# Shaping a nanobody against a YlbF family regulator

The starting design is a nanobody that lies against the helices of a YlbF family regulator from a Gemmatimonadota bacterium, using all three of its binding loops (CDRs).

Target sequence: MTRMIEMAKDLGKALAQTDEYQVLKRTVSNAEGDQEMQELRVELEALEAKIQDALKDGSEPETSLKESYEKAVGQLQSNPTYQRLVSAQANFDKVLLKINRTIQEGISEGAESRIILP

Starting nanobody: QLQLVESGGGLVQAGGSMRLSCAASGTFLIAFMGWHRQAPGKQRELVARIFGDIIDYDDSVKGRFTISRDNTKNTVYLQMNSLKVEDTAVYYCAAERPPLDWRKFTTEIYWGQGTQVTVSS

The predicted pose of the binder on its target:
Amino acid sequence: MTRMIEMAKDLGKALAQTDEYQVLKRTVSNAEGDQEMQELRVELEALEAKIQDALKDGSEPETSLKESYEKAVGQLQSNPTYQRLVSAQANFDKVLLKINRTIQEGISEGAESRIILP
Amino acid sequence: QLQLVESGGGLVQAGGSMRLSCAASGTFLIAFMGWHRQAPGKQRELVARIFGDIIDYDDSVKGRFTISRDNTKNTVYLQMNSLKVEDTAVYYCAAERPPLDWRKFTTEIYWGQGTQVTVSS
Repeated sequence: MTRMIEMAKDLGKALAQTDEYQVLKRTVSNAEGDQEMQELRVELEALEAKIQDALKDGSEPETSLKESYEKAVGQLQSNPTYQRLVSAQANFDKVLLKINRTIQEGISEGAESRIILP
Repeated sequence: QLQLVESGGGLVQAGGSMRLSCAASGTFLIAFMGWHRQAPGKQRELVARIFGDIIDYDDSVKGRFTISRDNTKNTVYLQMNSLKVEDTAVYYCAAERPPLDWRKFTTEIYWGQGTQVTVSS
């Protein structure tokens, strides 16, 4: 167990050195400095919470609430800083998918090695 | 619930053209929309995706396929030209919903039911 945890931490350190992660870190920093994005994030979080509350009560969210949410979504999606952030997230996610596939290959290979029959 | 309504597909001769469409319904934040395809015995692979001004194509379809998005209908279109037999696959519409907490690494992907595209020689 301890060895596997250390290997996982080393993997995390290697992931942090990828170009994809470095770009992602920069785009997160740019997003934190973009006031429009921060205002929209706060607004979207509040609107989603209200929509969720209506749904928990078995109610349909009010039309004005849905319209406000759709407007805020449109504004966020058209923001260039947000577009760059989403692209960076997608590129880093591709790296993580490759790692996950490699881990699955390793599990399959390890399972074959444990089956040493007469 | 986010739902993806696909249309298009079918049988076409090599060299021909076909257009796929996919509309997202619901009130969710969606970033990338596009298509993946899965040929028999192969893994599902990205074909094309679009978000704002950002467009990604798989190298095998560049110059032949064009993705576009209708801003008023939340609908994406894949125009497939100069089709080859190797383009034969099930094409899945995909919508990517990123988390609002941008430090999270996991983006949810929602899939359509798939549309068969068969290119005959």

Residues are numbered sequentially along each chain, without an antibody numbering scheme. CDR1 follows the target from Y69 to Q77 and reaches V86 and A90, while CDR2 rests on target Y82, Q83 and their neighbours. In CDR3, W102 nestles among target A31, M37, R41 and L85.

Every structure here is predicted, and every binding outcome is inferred from such models rather than measured. Each round makes one replacement in the best nanobody so far, called the reference.

## 1. A31S

What does adding a hydroxyl to CDR1 with A31S do?

The modelled interaction stays about the same, and the reference keeps A31. Alanine and serine both lie against target V86, which suggests that either small side chain fits.

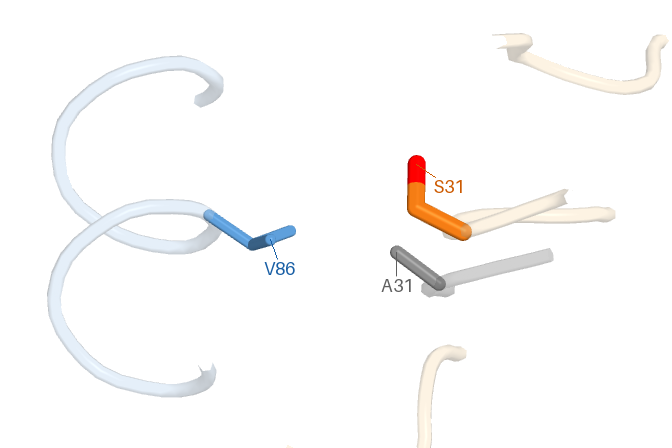
A31S is shown with the old side chain in gray, the new one in orange and target V86 in blue. Throughout, dashed lines are the polar contacts of just the one model drawn; the text goes by what most predictions agree on, which may be fewer bonds.

## 2. F51M

How does the complex respond to F51M in CDR2?

The replacement is predicted to destabilize it, so F51 stays. The phenylalanine ring touches target Q77, Y82, Q83 and V86. A flexible methionine may cover that patch less well, but the variant cannot be placed reliably, so its contacts are unknown.

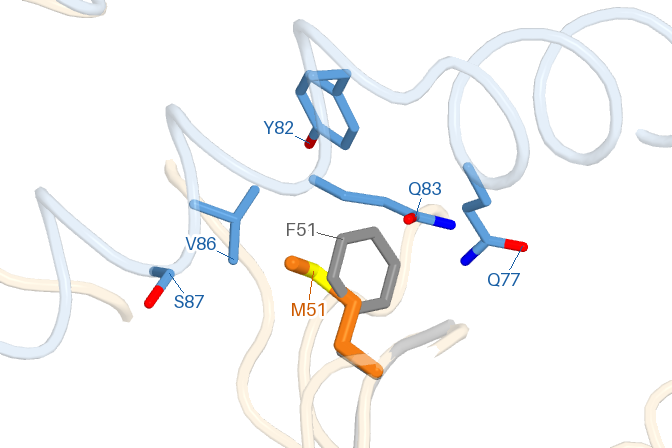
The F51M variant is laid onto the earlier pose beside target Q77, Y82, Q83 and V86.

## 3. R97K

What follows when R97K exchanges one positive side chain for another in CDR3?

The predicted effect is neutral, and R97 is retained. Arginine forms a salt bridge with target E48, whereas lysine finds no lasting partner. The bridge therefore seems to contribute little.

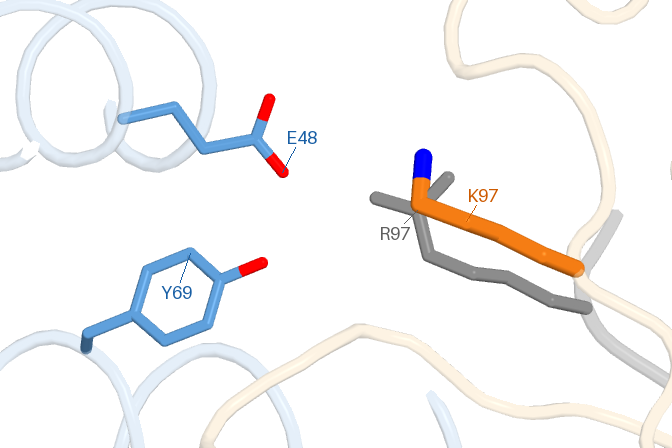
R97K is shown with target E48 and Y69.

## 4. F105I

What comes of trading a CDR3 ring for a branched side chain with F105I?

Affinity is expected to hold roughly level, leaving the reference unchanged. F105 leans on target Y21 and L24, which isoleucine only grazes. Elsewhere, binder R49 gains a salt bridge with target D93 and is no longer close to the like charge of target K94, while binder F51 loses contact with target Q83. These shifts may offset one another.

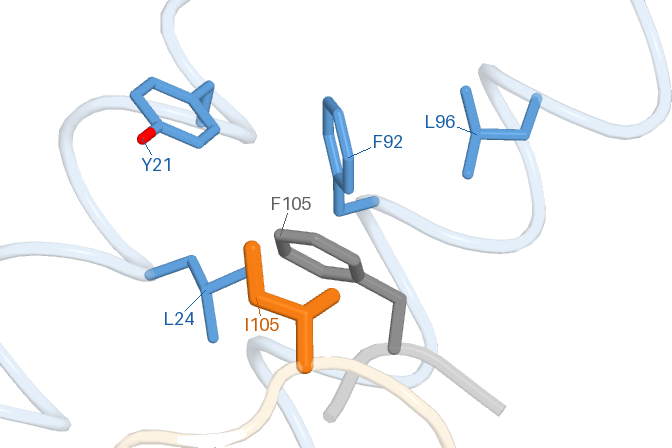
F105I appears beside target Y21, L24, F92 and L96.

## 5. D56Y

How does D56Y, which turns an acidic CDR2 residue aromatic, fare?

It brings a predicted loss and is dropped. D56 only brushes target K94, but their charges are opposite. Tyrosine may forfeit that attraction or be too bulky, although the variant's pose is too uncertain to tell.

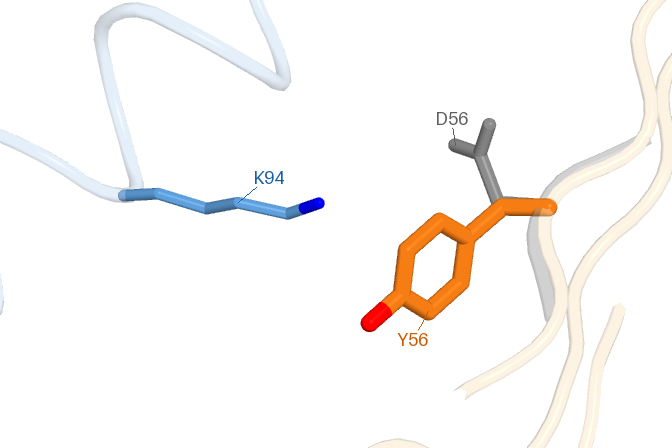
The D56Y variant is overlaid on the earlier pose near target K94.

## 6. F105L

What does leucine do in CDR3, with F105L?

No clear change is predicted, so F105 remains. Leucine makes only glancing contact with target Y21, L24 and D93. Binder L100 picks up target R41, binder R49 is no longer near target K94, and binder F51 loses target Q83. The ring's closer fit against target Y21 and L24 appears dispensable.

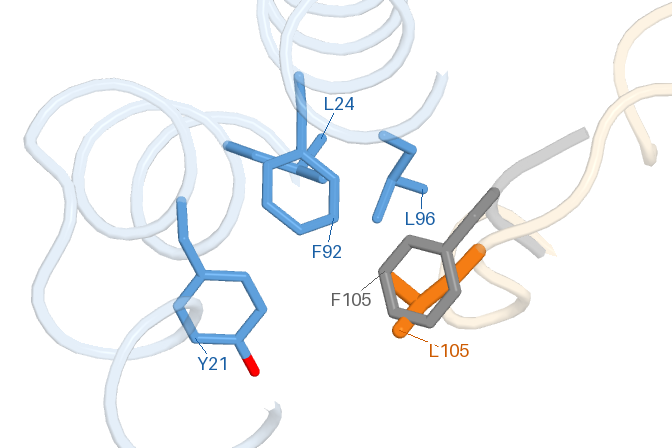
F105L is drawn with target Y21, L24, F92 and L96.

## 7. L29N

What happens when L29N puts a polar amide into CDR1?

The modelled interaction gets stronger, and this design becomes the reference. Leucine lies against target V73, L76 and Q77, with a backbone hydrogen bond to target Y69. Asparagine keeps that bond and the V73 contact, and adds hydrogen bonds to target Q77 and Y82.

An amide can both donate and accept hydrogen bonds, which probably suits these polar partners. The predicted gain comes even though binder I54 parts from target S87 and binder R97 loses its bridge to target E48.

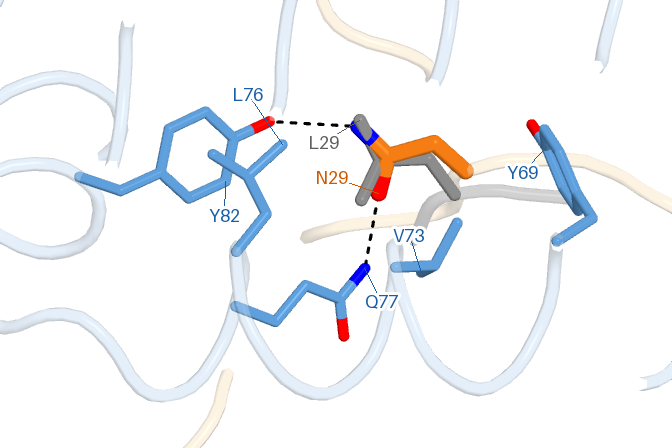
L29N is shown among target Y69, V73, L76, Q77 and Y82.

## 8. G52K

What is the effect of giving a CDR2 glycine a long, charged side chain with G52K?

This is expected to enhance affinity, and K52 is carried forward. Glycine has no consistent contact, whereas lysine reaches target Q77 and Q83, plausibly extending the patch covered by binder F51.

Elsewhere, binder Q43 gains a hydrogen bond to target Q104, and binder R49 settles on target A90, clear of target K94. Binder F105 loses a contact with target F92.

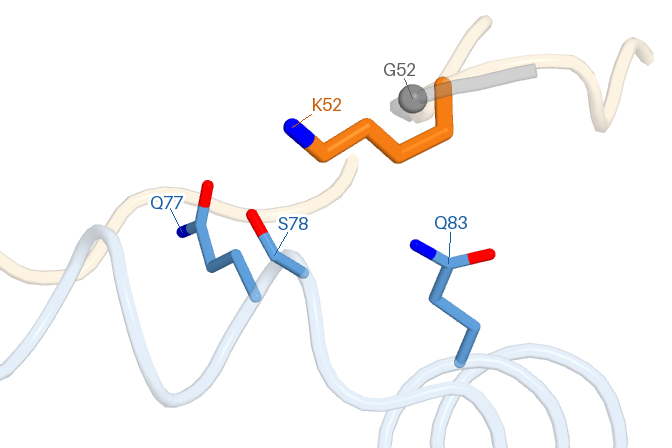
G52K appears with target Q77, S78 and Q83.

## 9. L100M

How does a more flexible hydrophobic residue do in CDR3, with L100M?

Predicted binding hardly moves, so the reference keeps leucine. L100 touches target R41, L44 and E45. Methionine gives up L44 but adds a backbone hydrogen bond to R41, while the bond from binder Q43 to target Q104 disappears. The trade seems roughly even.

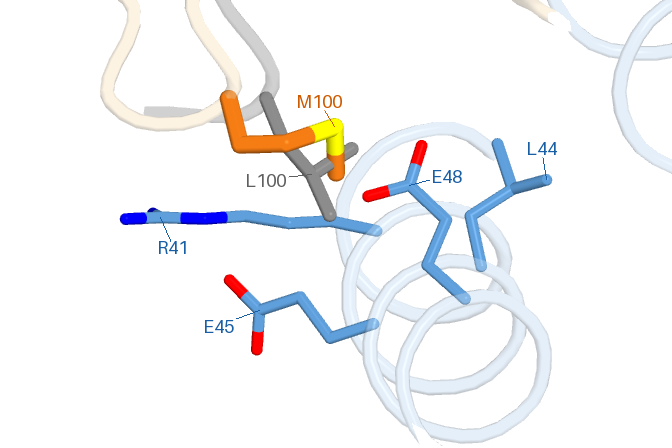
L100M is drawn beside target R41, L44, E45 and E48.

## 10. N29S

What results from shortening the polar CDR1 side chain with N29S?

The predicted effect is negative, and N29 stays. Serine preserves the backbone bond to target Y69 and the contact with V73, but lacks the hydrogen bonds to target Q77 and Y82. Its hydroxyl apparently cannot do the amide's whole job.

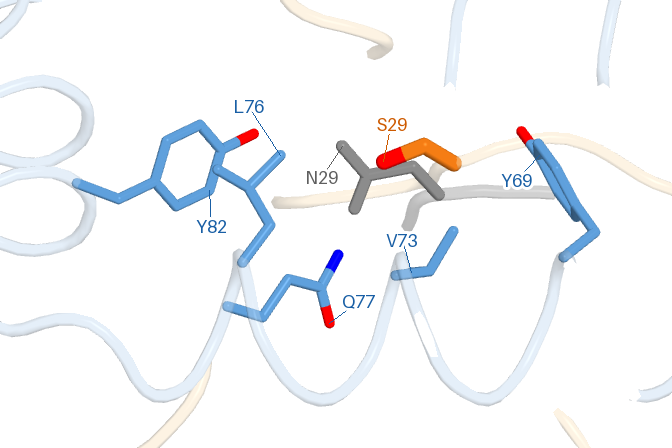
N29S is shown with target Y69, V73, Q77 and Y82.

## 11. F28I

What does removing the neighbouring CDR1 ring with F28I bring?

There is a predicted gain, and I28 joins the reference. Both side chains merely skim target Y69, and the hydrogen bond between binder Q43 and target Q104 is lost. The contacts do not explain this result.

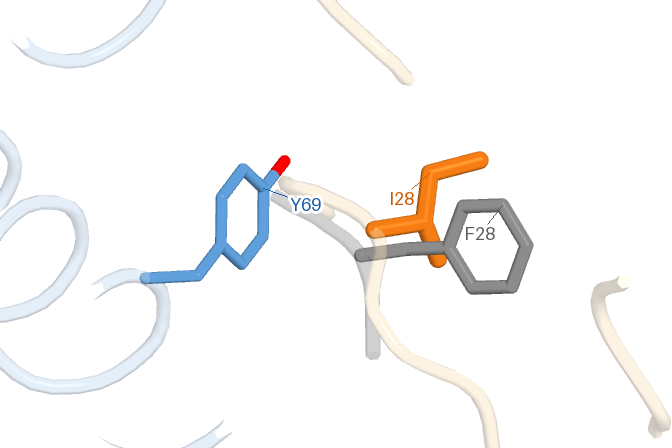
F28I is pictured next to target Y69.

## 12. N29G

How does the design respond when N29G removes a CDR1 side chain entirely?

The modelled interaction gets much weaker, so the reference stands. Glycine loses the hydrogen bonds to target Q77 and Y82 and even the backbone bond to Y69, leaving faint contact with target V73 and Q77. Binder I28 now rests on target Y69 and E70, while binder T27 leaves Y69. This suggests that the loop shifts once it loses its anchor and gains flexibility.

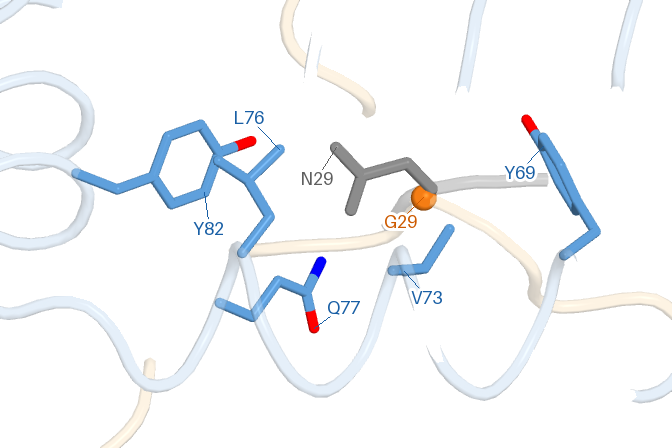
N29G appears among target Y69, V73, Q77 and Y82.

## 13. N29S

What does N29S do now that I28 sits beside it?

It is again expected to reduce affinity and is set aside. Serine keeps the contacts with target Y69 and V73 and this time bonds to Q77, but still misses Y82. Target R41 also exchanges contact with binder L100 for a salt bridge with binder D101. Of the residues tried at position 29, only asparagine bonds to both Q77 and Y82, a likely source of its advantage.

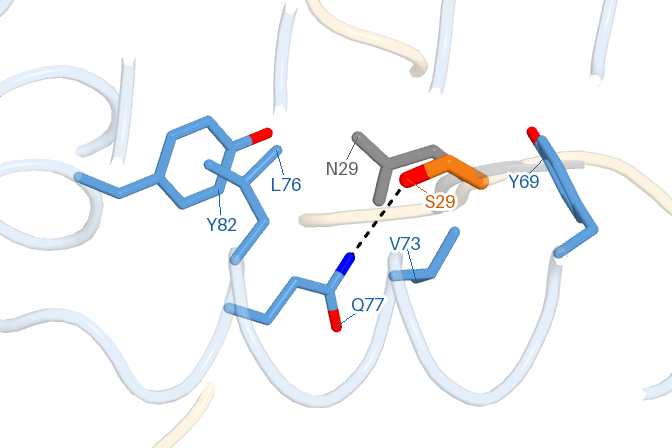
N29S is drawn against target Y69, V73, L76, Q77 and Y82.

## 14. R103D

What follows from reversing a CDR3 charge with R103D?

The complex is predicted to be about as stable as before, and R103 is kept. Arginine lies against target E32 and forms a salt bridge with it, while aspartate just grazes target V28. Binder Q43 regains its bond to target Q104, and binder L100 loses target R41. This salt bridge, too, looks inessential.

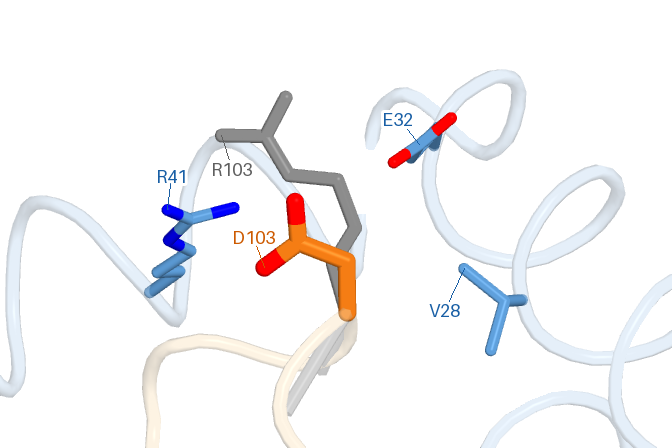
R103D is shown near target V28, E32 and R41.

## 15. K104H

How does K104H, one step further along CDR3, turn out?

Neither a gain nor a loss is predicted, so K104 remains. Lysine and histidine each make only marginal contact with target Q89, consistent with a position at the fringe of the interface.

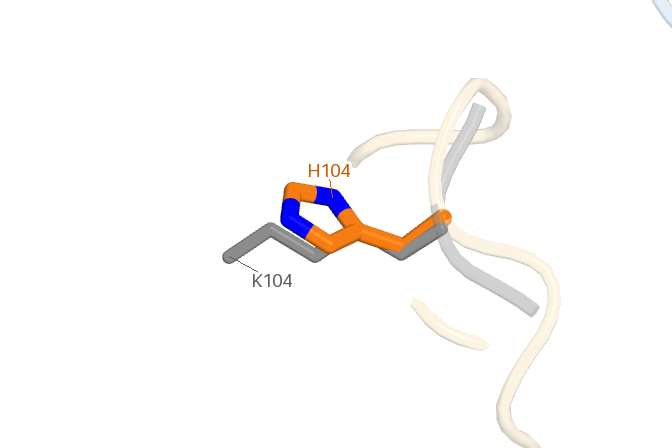
K104H is shown with no target residue close enough to draw.

## 16. F105G

What happens when F105G strips a CDR3 position down to its backbone?

The replacement is predicted to stabilize the complex and is adopted. F105 touches target Y21 and L24, while glycine has no persistent partner, so contacts alone do not account for the result. Since isoleucine and leucine make little difference in the starting design, glycine's small size or backbone freedom may help the loop settle, though the reference has also changed since those rounds.

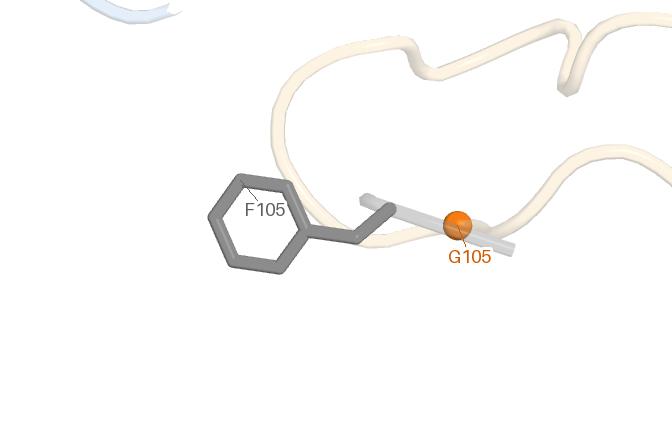
F105G is shown with the old binder laid onto the new pose and no target residue near enough to draw.

## The resulting design

The best design combines F28I, L29N, G52K and F105G. It shows a large predicted gain over the start, and its interface is modelled with confidence.

Final nanobody: QLQLVESGGGLVQAGGSMRLSCAASGTINIAFMGWHRQAPGKQRELVARIFKDIIDYDDSVKGRFTISRDNTKNTVYLQMNSLKVEDTAVYYCAAERPPLDWRKGTTEIYWGQGTQVTVSS

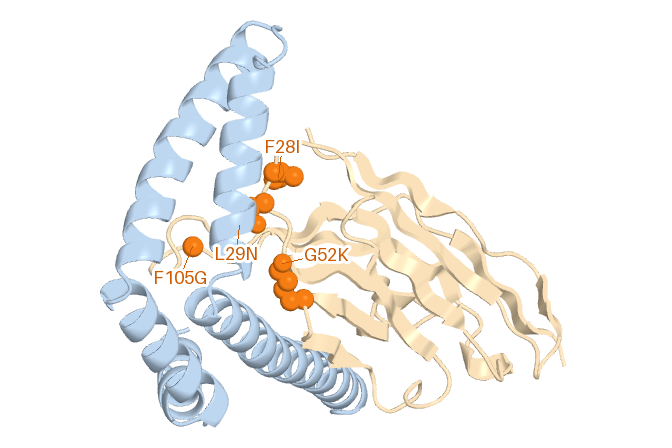
The whole final complex shows the target in pale blue, the binder in pale orange and the side chains that differ from the start as orange spheres.

## What this target wants

The predictions favor a binder centred on target Q77, Y82 and Q83. That means an amide at binder position 29 to bond with both Q77 and Y82, an aromatic ring at 51, and a long side chain such as lysine at 52. They also favor isoleucine at 28 and glycine at 105, for reasons the contacts leave open.

Binder F32 and W102 supply further aromatic contact, though neither is tested. Position 31 accepts alanine or serine, and 100 accepts leucine or methionine. The charged residues at 97, 103 and 104 tolerate the replacements tried.

The predictions argue against serine and especially glycine at 29, methionine at 51, and tyrosine at 56, where the final design's aspartate forms a salt bridge with target K94.